# Nanobody mutations against a DUF6894 domain-containing protein

The target is a DUF6894 domain-containing protein from Microvirga.

Target sequence: MRCFFYLVNDQETILDDTGVEVADLETATVQARKAIAELRQDDEDALENWSGWRLDIVCPEGSLLHSLNLVATLH

Starting nanobody, numbered straight along the chain: QVQLQESGGGLVQPGGSLRLSCAASGLTSRILRRGWFRQAPGKEREFVAMIRLLPIITDYADSVKGRFTISRDNGKNTVYLQMDSLKPEDTAVYYCAASLTISGYGYRESDYGSWGQGTQVTVSS

Predicted structure:
């Protein structure tokens, strides 16, 4: 399946208009969590730069499949 | 704004190796894609390699696949192009590029908003 990875906050959206071919949503979610973990590790200013941002996994029809915060801790 | 500086170019014999570096400064935390392009004398600038984030994806021009490797450091400020098994046809000025977006496939110059000044790579006996 093809999934799109959008970066979104209250003010703007950065679109992924090419997408990534993945076997299923679980695989797409694992890749997204890994990418976010690498961002947190590599960017010392991540809280300032990416606070309030999320990574949305979107289907080709435009439906939101899953959403992950870039730097906020979830409970 | 993003500023880019290439380094590591030079003269090398066929079959040799070089590692190009591209250091970024300015708004580096917002860079989502880095690319390498090259321009041989009398030719148009062509795509060589790219790396994007979120998720991490690399891709290469067919002419360099298996010989060149793009990578980045953990600090995100520098990307590298490891060039192995160099051939005379790899002779060109190599440019690094950066984008604050992941729109487009990353193969075209118009997919990138920031460019370095270039570094010369010459493969000759």
């Amino acid at each position: 399946m093809r999934c799109f990875f959008y970066l979104v906050n209250d003010q703007e959206t950065i679109l992924d208009d090419t997408g990534v071919e993945v076997a299923d949503l679980e695989t797409a979610t694992v890749q997204a969590r890994k990418a976010i973990a690498e961002l947190r590790q590599d960017d010392e200013d991540a809280l300032e730069n990416w606070s309030g941002w999320r990574l949305d996994i979107v289907c080709p029809e435009g439906s939101l499949l899953h959403s992950l915060n870039l730097v906020a801790t979830l409970h | 704004q993003v500023q880019l500086q290439e380094s590591g170019g030079g003269l090398v014999q066929p079959g040799g190796s070089l590692r190009l570096s591209c250091a970024a400064s300015g708004l580096t935390s917002r860079i989502l894609r880095r690319g390498w392009f090259r321009q041989a004398p009398g030719k148009e600038r062509e795509f060589v390699a790219m790396i994007r984030l979120l998720p991490i994806i690399t891709d290469y021009a067919d002419s360099v696949k298996g010989r060149f490797t793009i990578s980045r450091d953990n600090g995100k400020n520098t990307v590298y192009l490891q060039m192995d098994s160099l051939k005379p046809e790899d002779t060109a000025v190599y440019y690094c590029a950066a984008s604050l977006t992941i729109s487009g496939y990353g193969y075209r110059e118009s997919d990138y908003g920031s460019w370095g000044q270039g570094t010369q790579v010459t493969v000759s006996s």

Nothing here was measured at the bench: the structures are computed, and each verdict on a mutation rests on how a structure prediction model scores the interface.

1. The first mutant carries R52F in the CDR2 loop, with T101D and Y105F in CDR3. It scores below the baseline, which stays as it was. In the starting design, Arg52 forms a salt bridge with target Asp16, Tyr105 packs against target Thr18, and Thr101 only grazes Ile14 and Leu15. The mutant's predicted pose is too uncertain to read new contacts. Phenylalanine has no charge to pair with Asp16, which may be part of the loss.

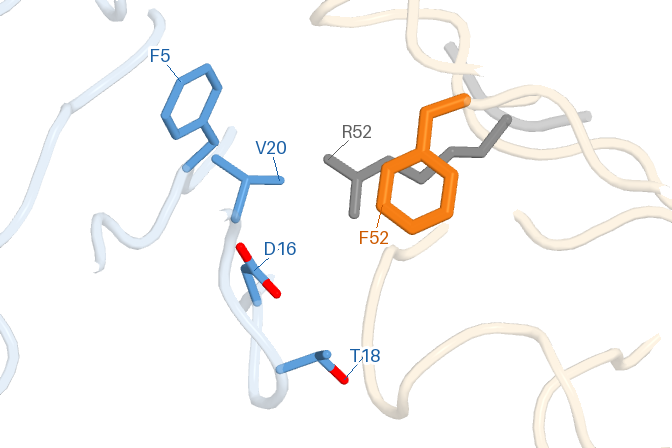
R52F in close-up, with the old side chain gray, the new one orange, and target residues Phe5, Asp16, Thr18 and Val20 blue. These views use one predicted model apiece and draw its polar contacts as dashes; a bond that most other predictions lack is treated as absent in the text.

2. The next mutant combines I56D and I57A in CDR2 with S103R in CDR3. It comes out ahead in the prediction and becomes the new baseline, so all three mutations are carried forward. Asp56 gives up Ile56's packing on target Glu38, while Ala57 still touches Val20. Arg103 now lies against Leu15, which Ser103 hardly reached. Arg52 also adds a hydrogen bond to the backbone of Gly19 and packs on Val20, though framework Arg72 loses its salt bridge with Asp42. The wider role of Arg52 may contribute to the gain.

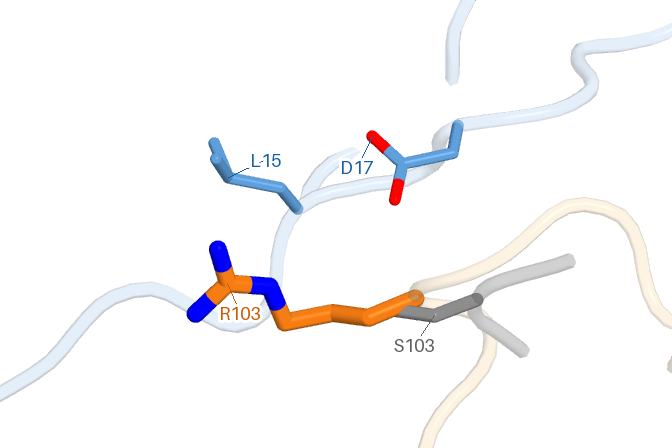
S103R beside target residues Leu15 and Asp17.

3. Two tryptophans come next: L32W in CDR1 and A57W in CDR2. The mutant is expected to hurt binding badly, and the baseline is kept. Leu32 packs on target Leu7 and Ile14, and Ala57 on Val20; with both replaced, the model finds no dependable placement. Tryptophan is far bulkier than either residue, so crowding is a reasonable suspicion, but the pair cannot be separated.

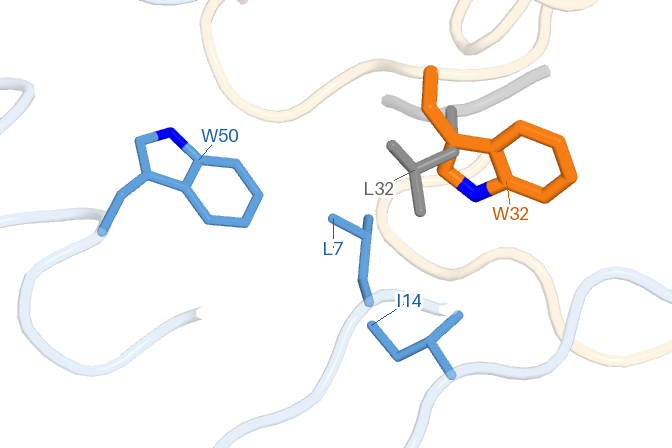
L32W beside target residues Leu7, Ile14 and Trp50.

4. This mutant pairs R52L in CDR2 with G104L in CDR3. The prediction shows a large loss, and neither mutation is kept. Arg52 had bridged to target Asp16, hydrogen-bonded to the backbone of Gly19 and packed on Val20, while the backbone of Gly104 hydrogen-bonded to Asp17. None of these contacts can be confirmed in the mutant. Leucine is uncharged and cannot replace the salt bridge, a likely contributor.

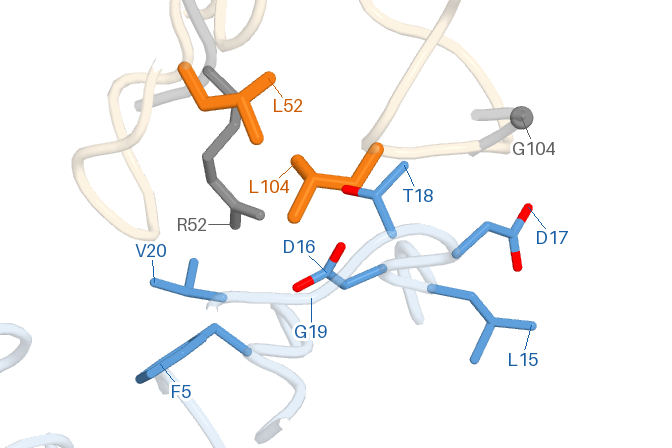
G104L and R52L, laid onto the earlier design's pose, near target residues Asp16, Asp17, Gly19 and Val20.

5. L32I in CDR1 is tried with L54M in CDR2. The mutant falls behind the baseline in the prediction, so both leucines remain. Ile32 keeps its packing on target Leu7 but loses Ile14. Met54 holds on to Leu7 and Ala35 and adds Ile36 and Leu70, yet Arg52 loses its hydrogen bond to the backbone of Gly19. The added greasy contacts evidently do not make up for the rest, perhaps because that polar contact matters.

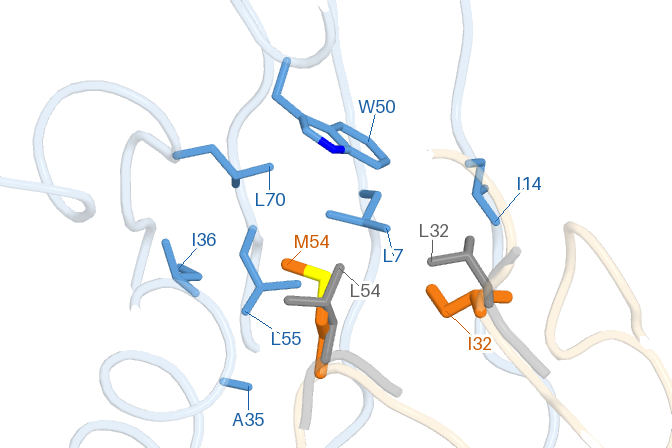
L54M and L32I among target residues Leu7, Ile14, Ala35, Ile36 and Leu70.

6. Here S29L in CDR1 joins R52N in CDR2 and R103F in CDR3. A steep predicted loss follows, leaving the baseline unchanged. Ser29 had hydrogen-bonded to target Asn49 and, through its backbone, to Trp50; Arg52 had held Asp16, and Arg103 had packed on Leu15. The new arrangement is unresolved. Asparagine is polar but carries no charge, so the salt bridge to Asp16 cannot survive it, which may account for some of the damage.

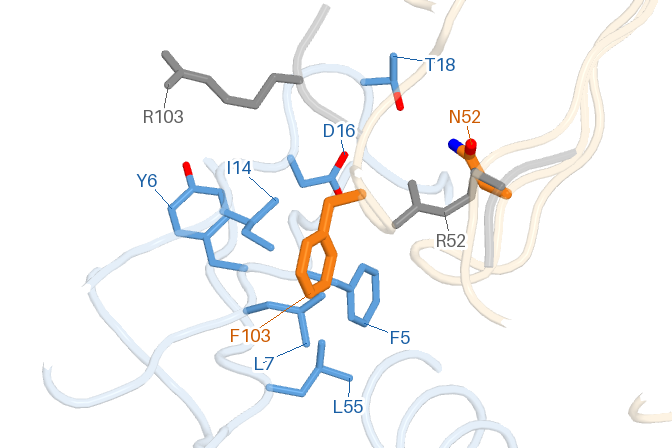
R103F and R52N, laid onto the earlier design's pose, near target residues Leu7, Ile14, Asp16 and Thr18.

7. L54F in CDR2 is combined with R103I and Y105F in CDR3. This mutant scores far below the baseline, and none of its mutations is adopted. Before the change, Leu54 packs on target Leu7 and Ala35, Arg103 on Leu15, and Tyr105 on Asp17 and Thr18. The model gives no trustworthy replacement for these contacts, so they do not show which of the three mutations is responsible.

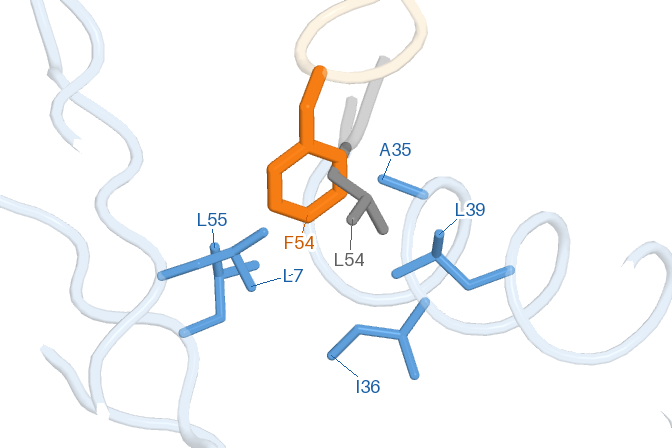
L54F beside target residues Leu7, Ala35, Ile36 and Leu39.

8. This mutant has R30K in CDR1, P55F in CDR2 and I102W in CDR3. It is expected to hurt, and the baseline stands. Phe55 keeps Pro55's contacts with target Phe5, Val20 and Gln31 and adds Val22 and Ala28. Elsewhere, Lys30 touches Asn49 but loses Arg30's hydrogen bond to that residue's backbone and its packing on Trp50. Trp102 moves to Leu7 and Leu55, giving up Asp16 and a backbone hydrogen bond with Asp17. The lost polar contacts may outweigh the extra packing.

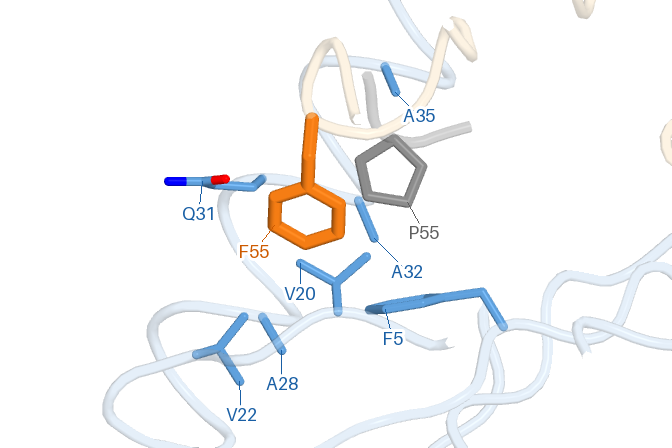
P55F among target residues Phe5, Val20, Val22, Ala28 and Gln31.

9. R30H in CDR1 is paired with R103F in CDR3. The predicted loss is large, and both arginines stay in the baseline. Arg30 hydrogen-bonds to the backbone of target Asn49 and packs on Trp50, while Arg103 packs on Leu15. What replaces these contacts is unclear. Histidine is shorter than arginine and usually uncharged, so it may be a poor stand-in at position 30, though Phe103 could share the blame.

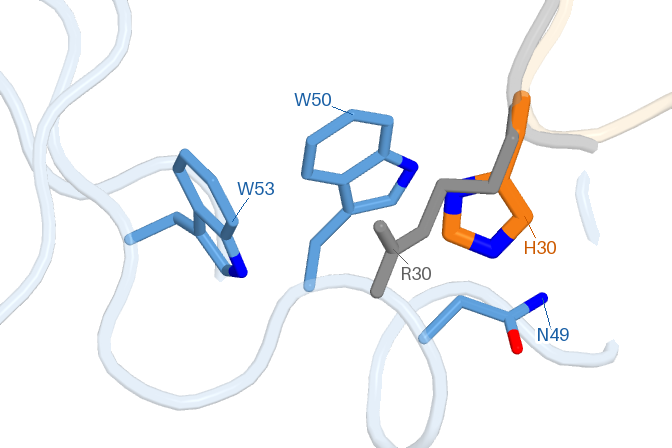
R30H, laid onto the earlier design's pose, beside target residues Asn49, Trp50 and Trp53.

10. P55Y in CDR2 comes with G104T in CDR3. The mutant lands far behind in the prediction, so Pro55 and Gly104 are retained. Pro55 nestles against target Phe5, Val20 and Gln31, and the backbone of Gly104 hydrogen-bonds to Asp17. Neither set of contacts can be traced with confidence afterwards. Both mutations add bulk where the baseline has a compact residue, which may disturb the fit.

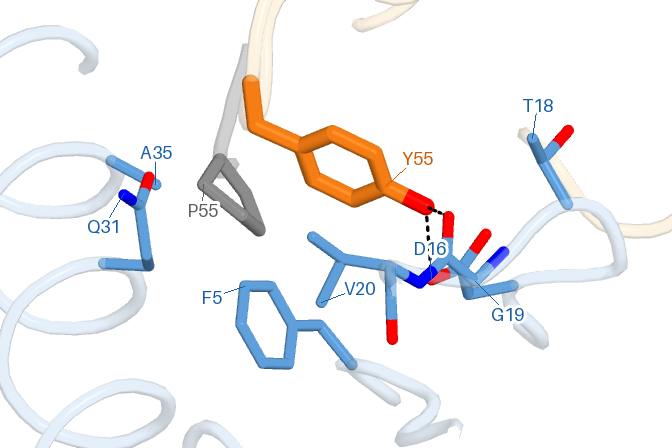
P55Y beside target residues Phe5, Val20, Gln31 and Ala35.

11. S29V in CDR1 is tested with R52Y in CDR2. Binding is predicted to suffer severely, and the baseline does not move. Ser29 contributes a hydrogen bond to target Asn49 and a backbone one to Trp50; Arg52 contributes its salt bridge to Asp16, its bond to the Gly19 backbone and its packing on Val20. The mutant has no reliable pose. Tyrosine offers a ring and a hydroxyl but no positive charge for Asp16, a plausible weakness.

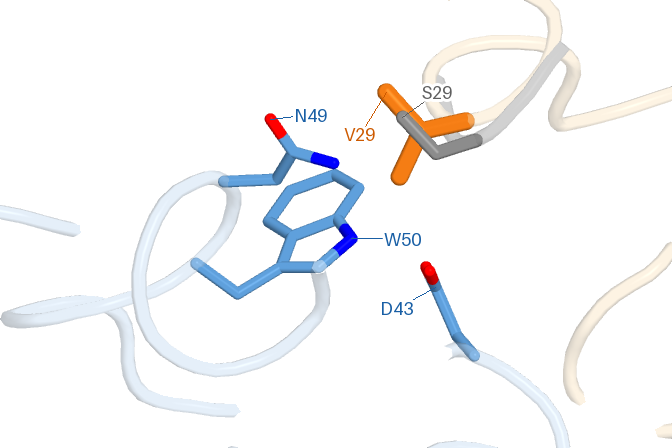
S29V, laid onto the earlier design's pose, beside target residues Asp43, Asn49 and Trp50.

12. The mutant joins P55L in CDR2 to L100W in CDR3. It scores far below the baseline, which is retained. Pro55 packs on target Phe5, Val20 and Gln31, whereas Leu100 makes only slight contact with Ile14. The model cannot settle how the altered loops sit. Leucine is greasy enough for this patch, so greasiness alone seems insufficient at position 55, unless Trp100 is the main problem.

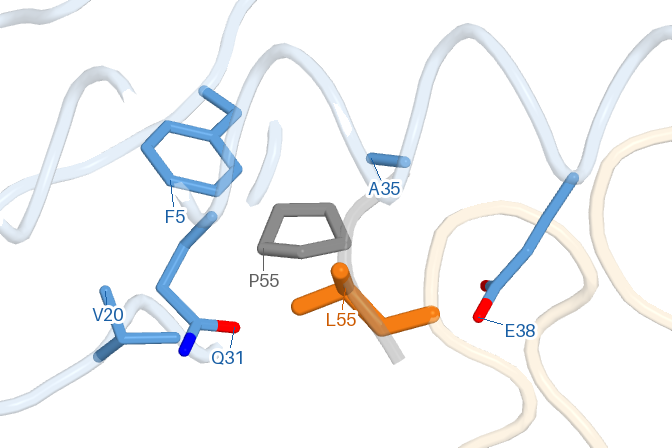
P55L beside target residues Phe5, Val20, Gln31 and Ala35.

13. Two CDR3 mutations, R103S and Y105R, are made together. The prediction calls it roughly even, so the baseline is kept. Ser103 trades Arg103's packing on target Leu15 for hydrogen bonds to that residue's backbone, one from its side chain and one from its own backbone. Arg105 only skims Asp17 and Thr18, where Tyr105 had packed. The new hydrogen bonds may offset the lost packing.

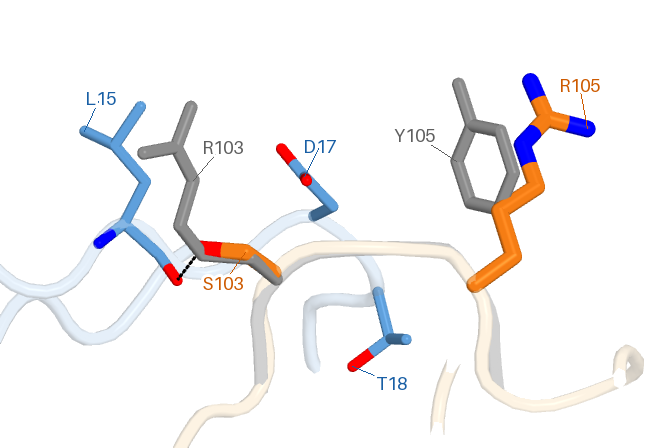
R103S and Y105R beside target residues Leu15, Asp17 and Thr18.

14. L54N in CDR2 is combined with R103N in CDR3. This is a heavy predicted loss, and neither asparagine enters the baseline. Leu54 had packed on target Leu7 and Ala35, and Arg103 on Leu15; no firm contacts replace them. Asparagine is small and polar, so it probably covers the greasy surface near position 54 poorly, but the effect of R103N is not isolated.

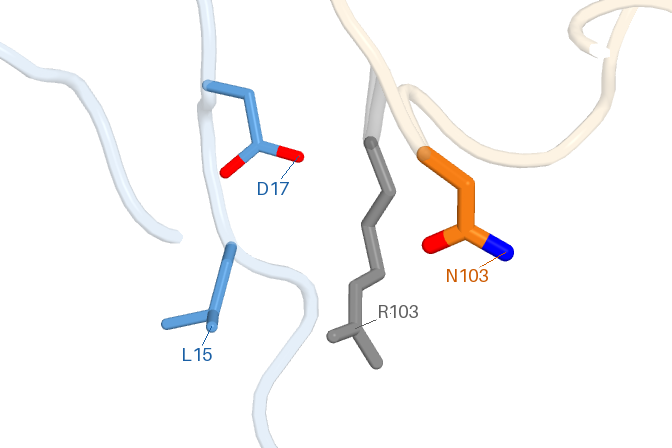
R103N, laid onto the earlier design's pose, beside target residues Leu15 and Asp17.

15. R52S in CDR2 is paired with Y105D in CDR3. The mutant drops far behind in the prediction, and the baseline remains. Arg52's salt bridge to target Asp16 and Tyr105's packing on Asp17 and Thr18 are both in doubt, with no clear pose to replace them. One mutation removes a positive charge and the other adds a negative one near acidic target residues, so unfavorable charge is a likely factor.

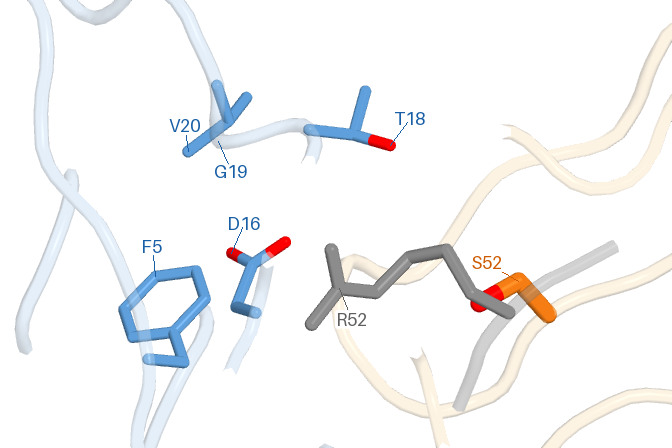
R52S beside target residues Asp16, Thr18, Gly19 and Val20.

16. T101Y and I102R both lie in CDR3. Their combined effect is about neutral in the prediction, so the baseline carries on without them. Tyr101 still only brushes target Ile14. Arg102 keeps Ile102's packing on Asp16 and backbone hydrogen bond with Asp17, and its side chain adds one to the backbone of Phe5. Arg103, however, loses Leu15. That gain and loss may roughly cancel.

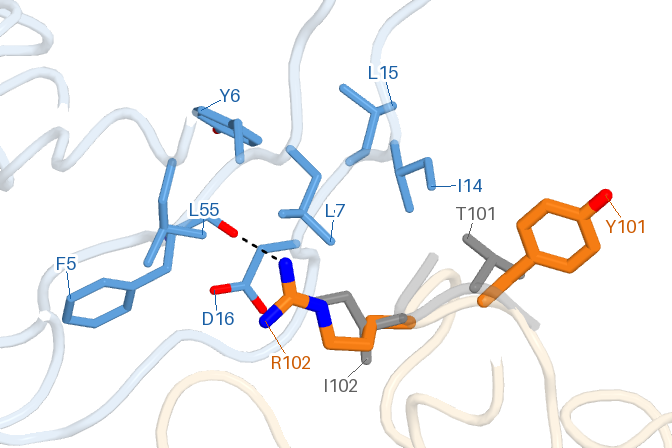
I102R and T101Y near target residues Phe5, Ile14, Leu15 and Asp16.

17. S29H in CDR1 is introduced with L54Y in CDR2. The pair comes out ahead of the baseline in the prediction, and both mutations are carried forward. His29 exchanges Ser29's hydrogen bonds for packing on target Asp43, Asn49 and Trp50. Tyr54 leaves Leu7, keeps Ala35, and adds Glu38, Leu39 and a hydrogen bond to Asp42. Arg72 also regains its salt bridge with Asp42, although Asp56 now sits near like-charged Glu38. Tyrosine's mix of ring and hydroxyl plausibly suits this mixed patch.

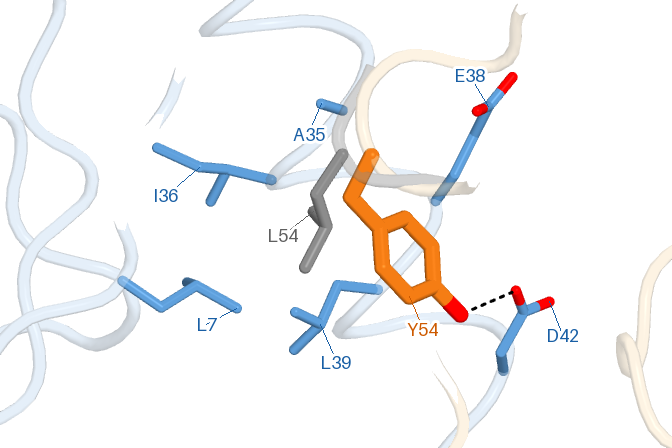
L54Y among target residues Ala35, Glu38, Leu39 and Asp42.

18. I102L and R108S are both in CDR3. The mutant scores above the baseline, so it takes over with both mutations. Leu102 keeps the backbone hydrogen bond with target Asp17 and packs on Asp16 instead of Thr18, while Arg103 loses Leu15. Residue 108 has no steady target contact before or after. These small shifts do not clearly explain the predicted gain.

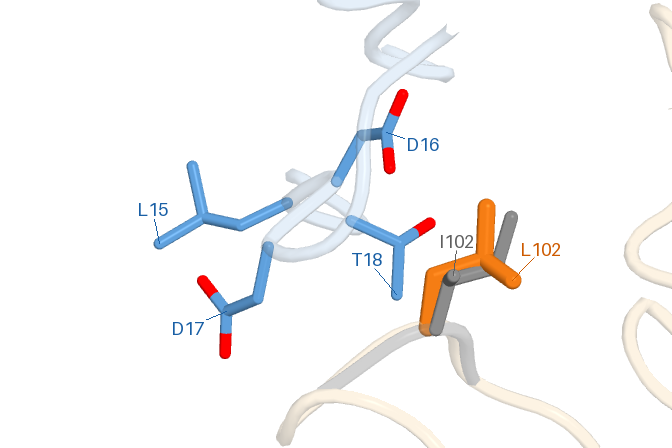
I102L beside target residues Asp16, Asp17 and Thr18.

This last mutant is the best design overall, and it is predicted to be far better than the start. It carries S29H, L54Y, I56D, I57A, I102L, S103R and R108S.

Final nanobody: QVQLQESGGGLVQPGGSLRLSCAASGLTHRILRRGWFRQAPGKEREFVAMIRLYPDATDYADSVKGRFTISRDNGKNTVYLQMDSLKPEDTAVYYCAASLTLRGYGYSESDYGSWGQGTQVTVSS

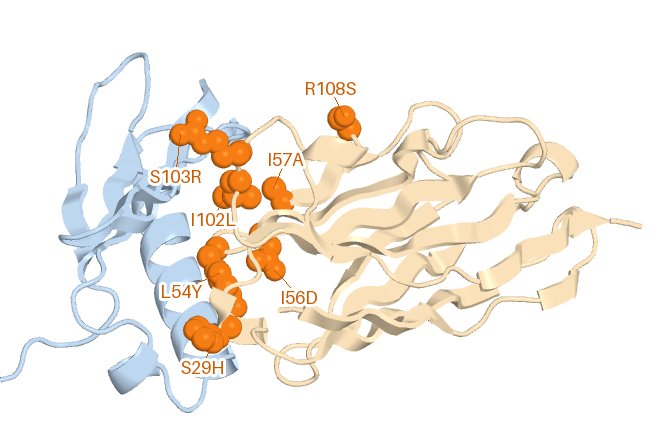
The whole final complex, with the target pale blue, the binder pale orange, and side chains that differ from the start shown as orange spheres.

What does this target want from a binder? The predictions favor a positive charge facing its acidic loop: Arg52 meets Asp16, and every mutant that replaces it loses ground, always alongside other mutations. Arg30 also looks worth keeping, since lysine and histidine both appear in losing mutants; in the final model it pairs with Glu12 and packs on Trp50.

Position 54 favors tyrosine, which reaches Ala35, Leu39 and Asp42; methionine, phenylalanine and asparagine all appear in losing combinations. Histidine at 29 arrives in the same winning mutant as Tyr54, so its own share is unknown. Leu32 suits the greasy contact with Leu7 and Ile14, and compact Pro55 suits Phe5 and Val20. Larger residues at 55 are best avoided, as are side chains at Gly104, whose backbone meets Asp17.

CDR3 is partly more forgiving. Position 102 accepts leucine, and arginine there is about neutral in its pair, but tryptophan appears in a losing mutant. Arg103 is not strictly required, since serine there, paired with Arg105, breaks even. Aspartate at 105, close to Asp17, is a poor bet. Because every mutant combines several mutations, these preferences are leads to test one at a time.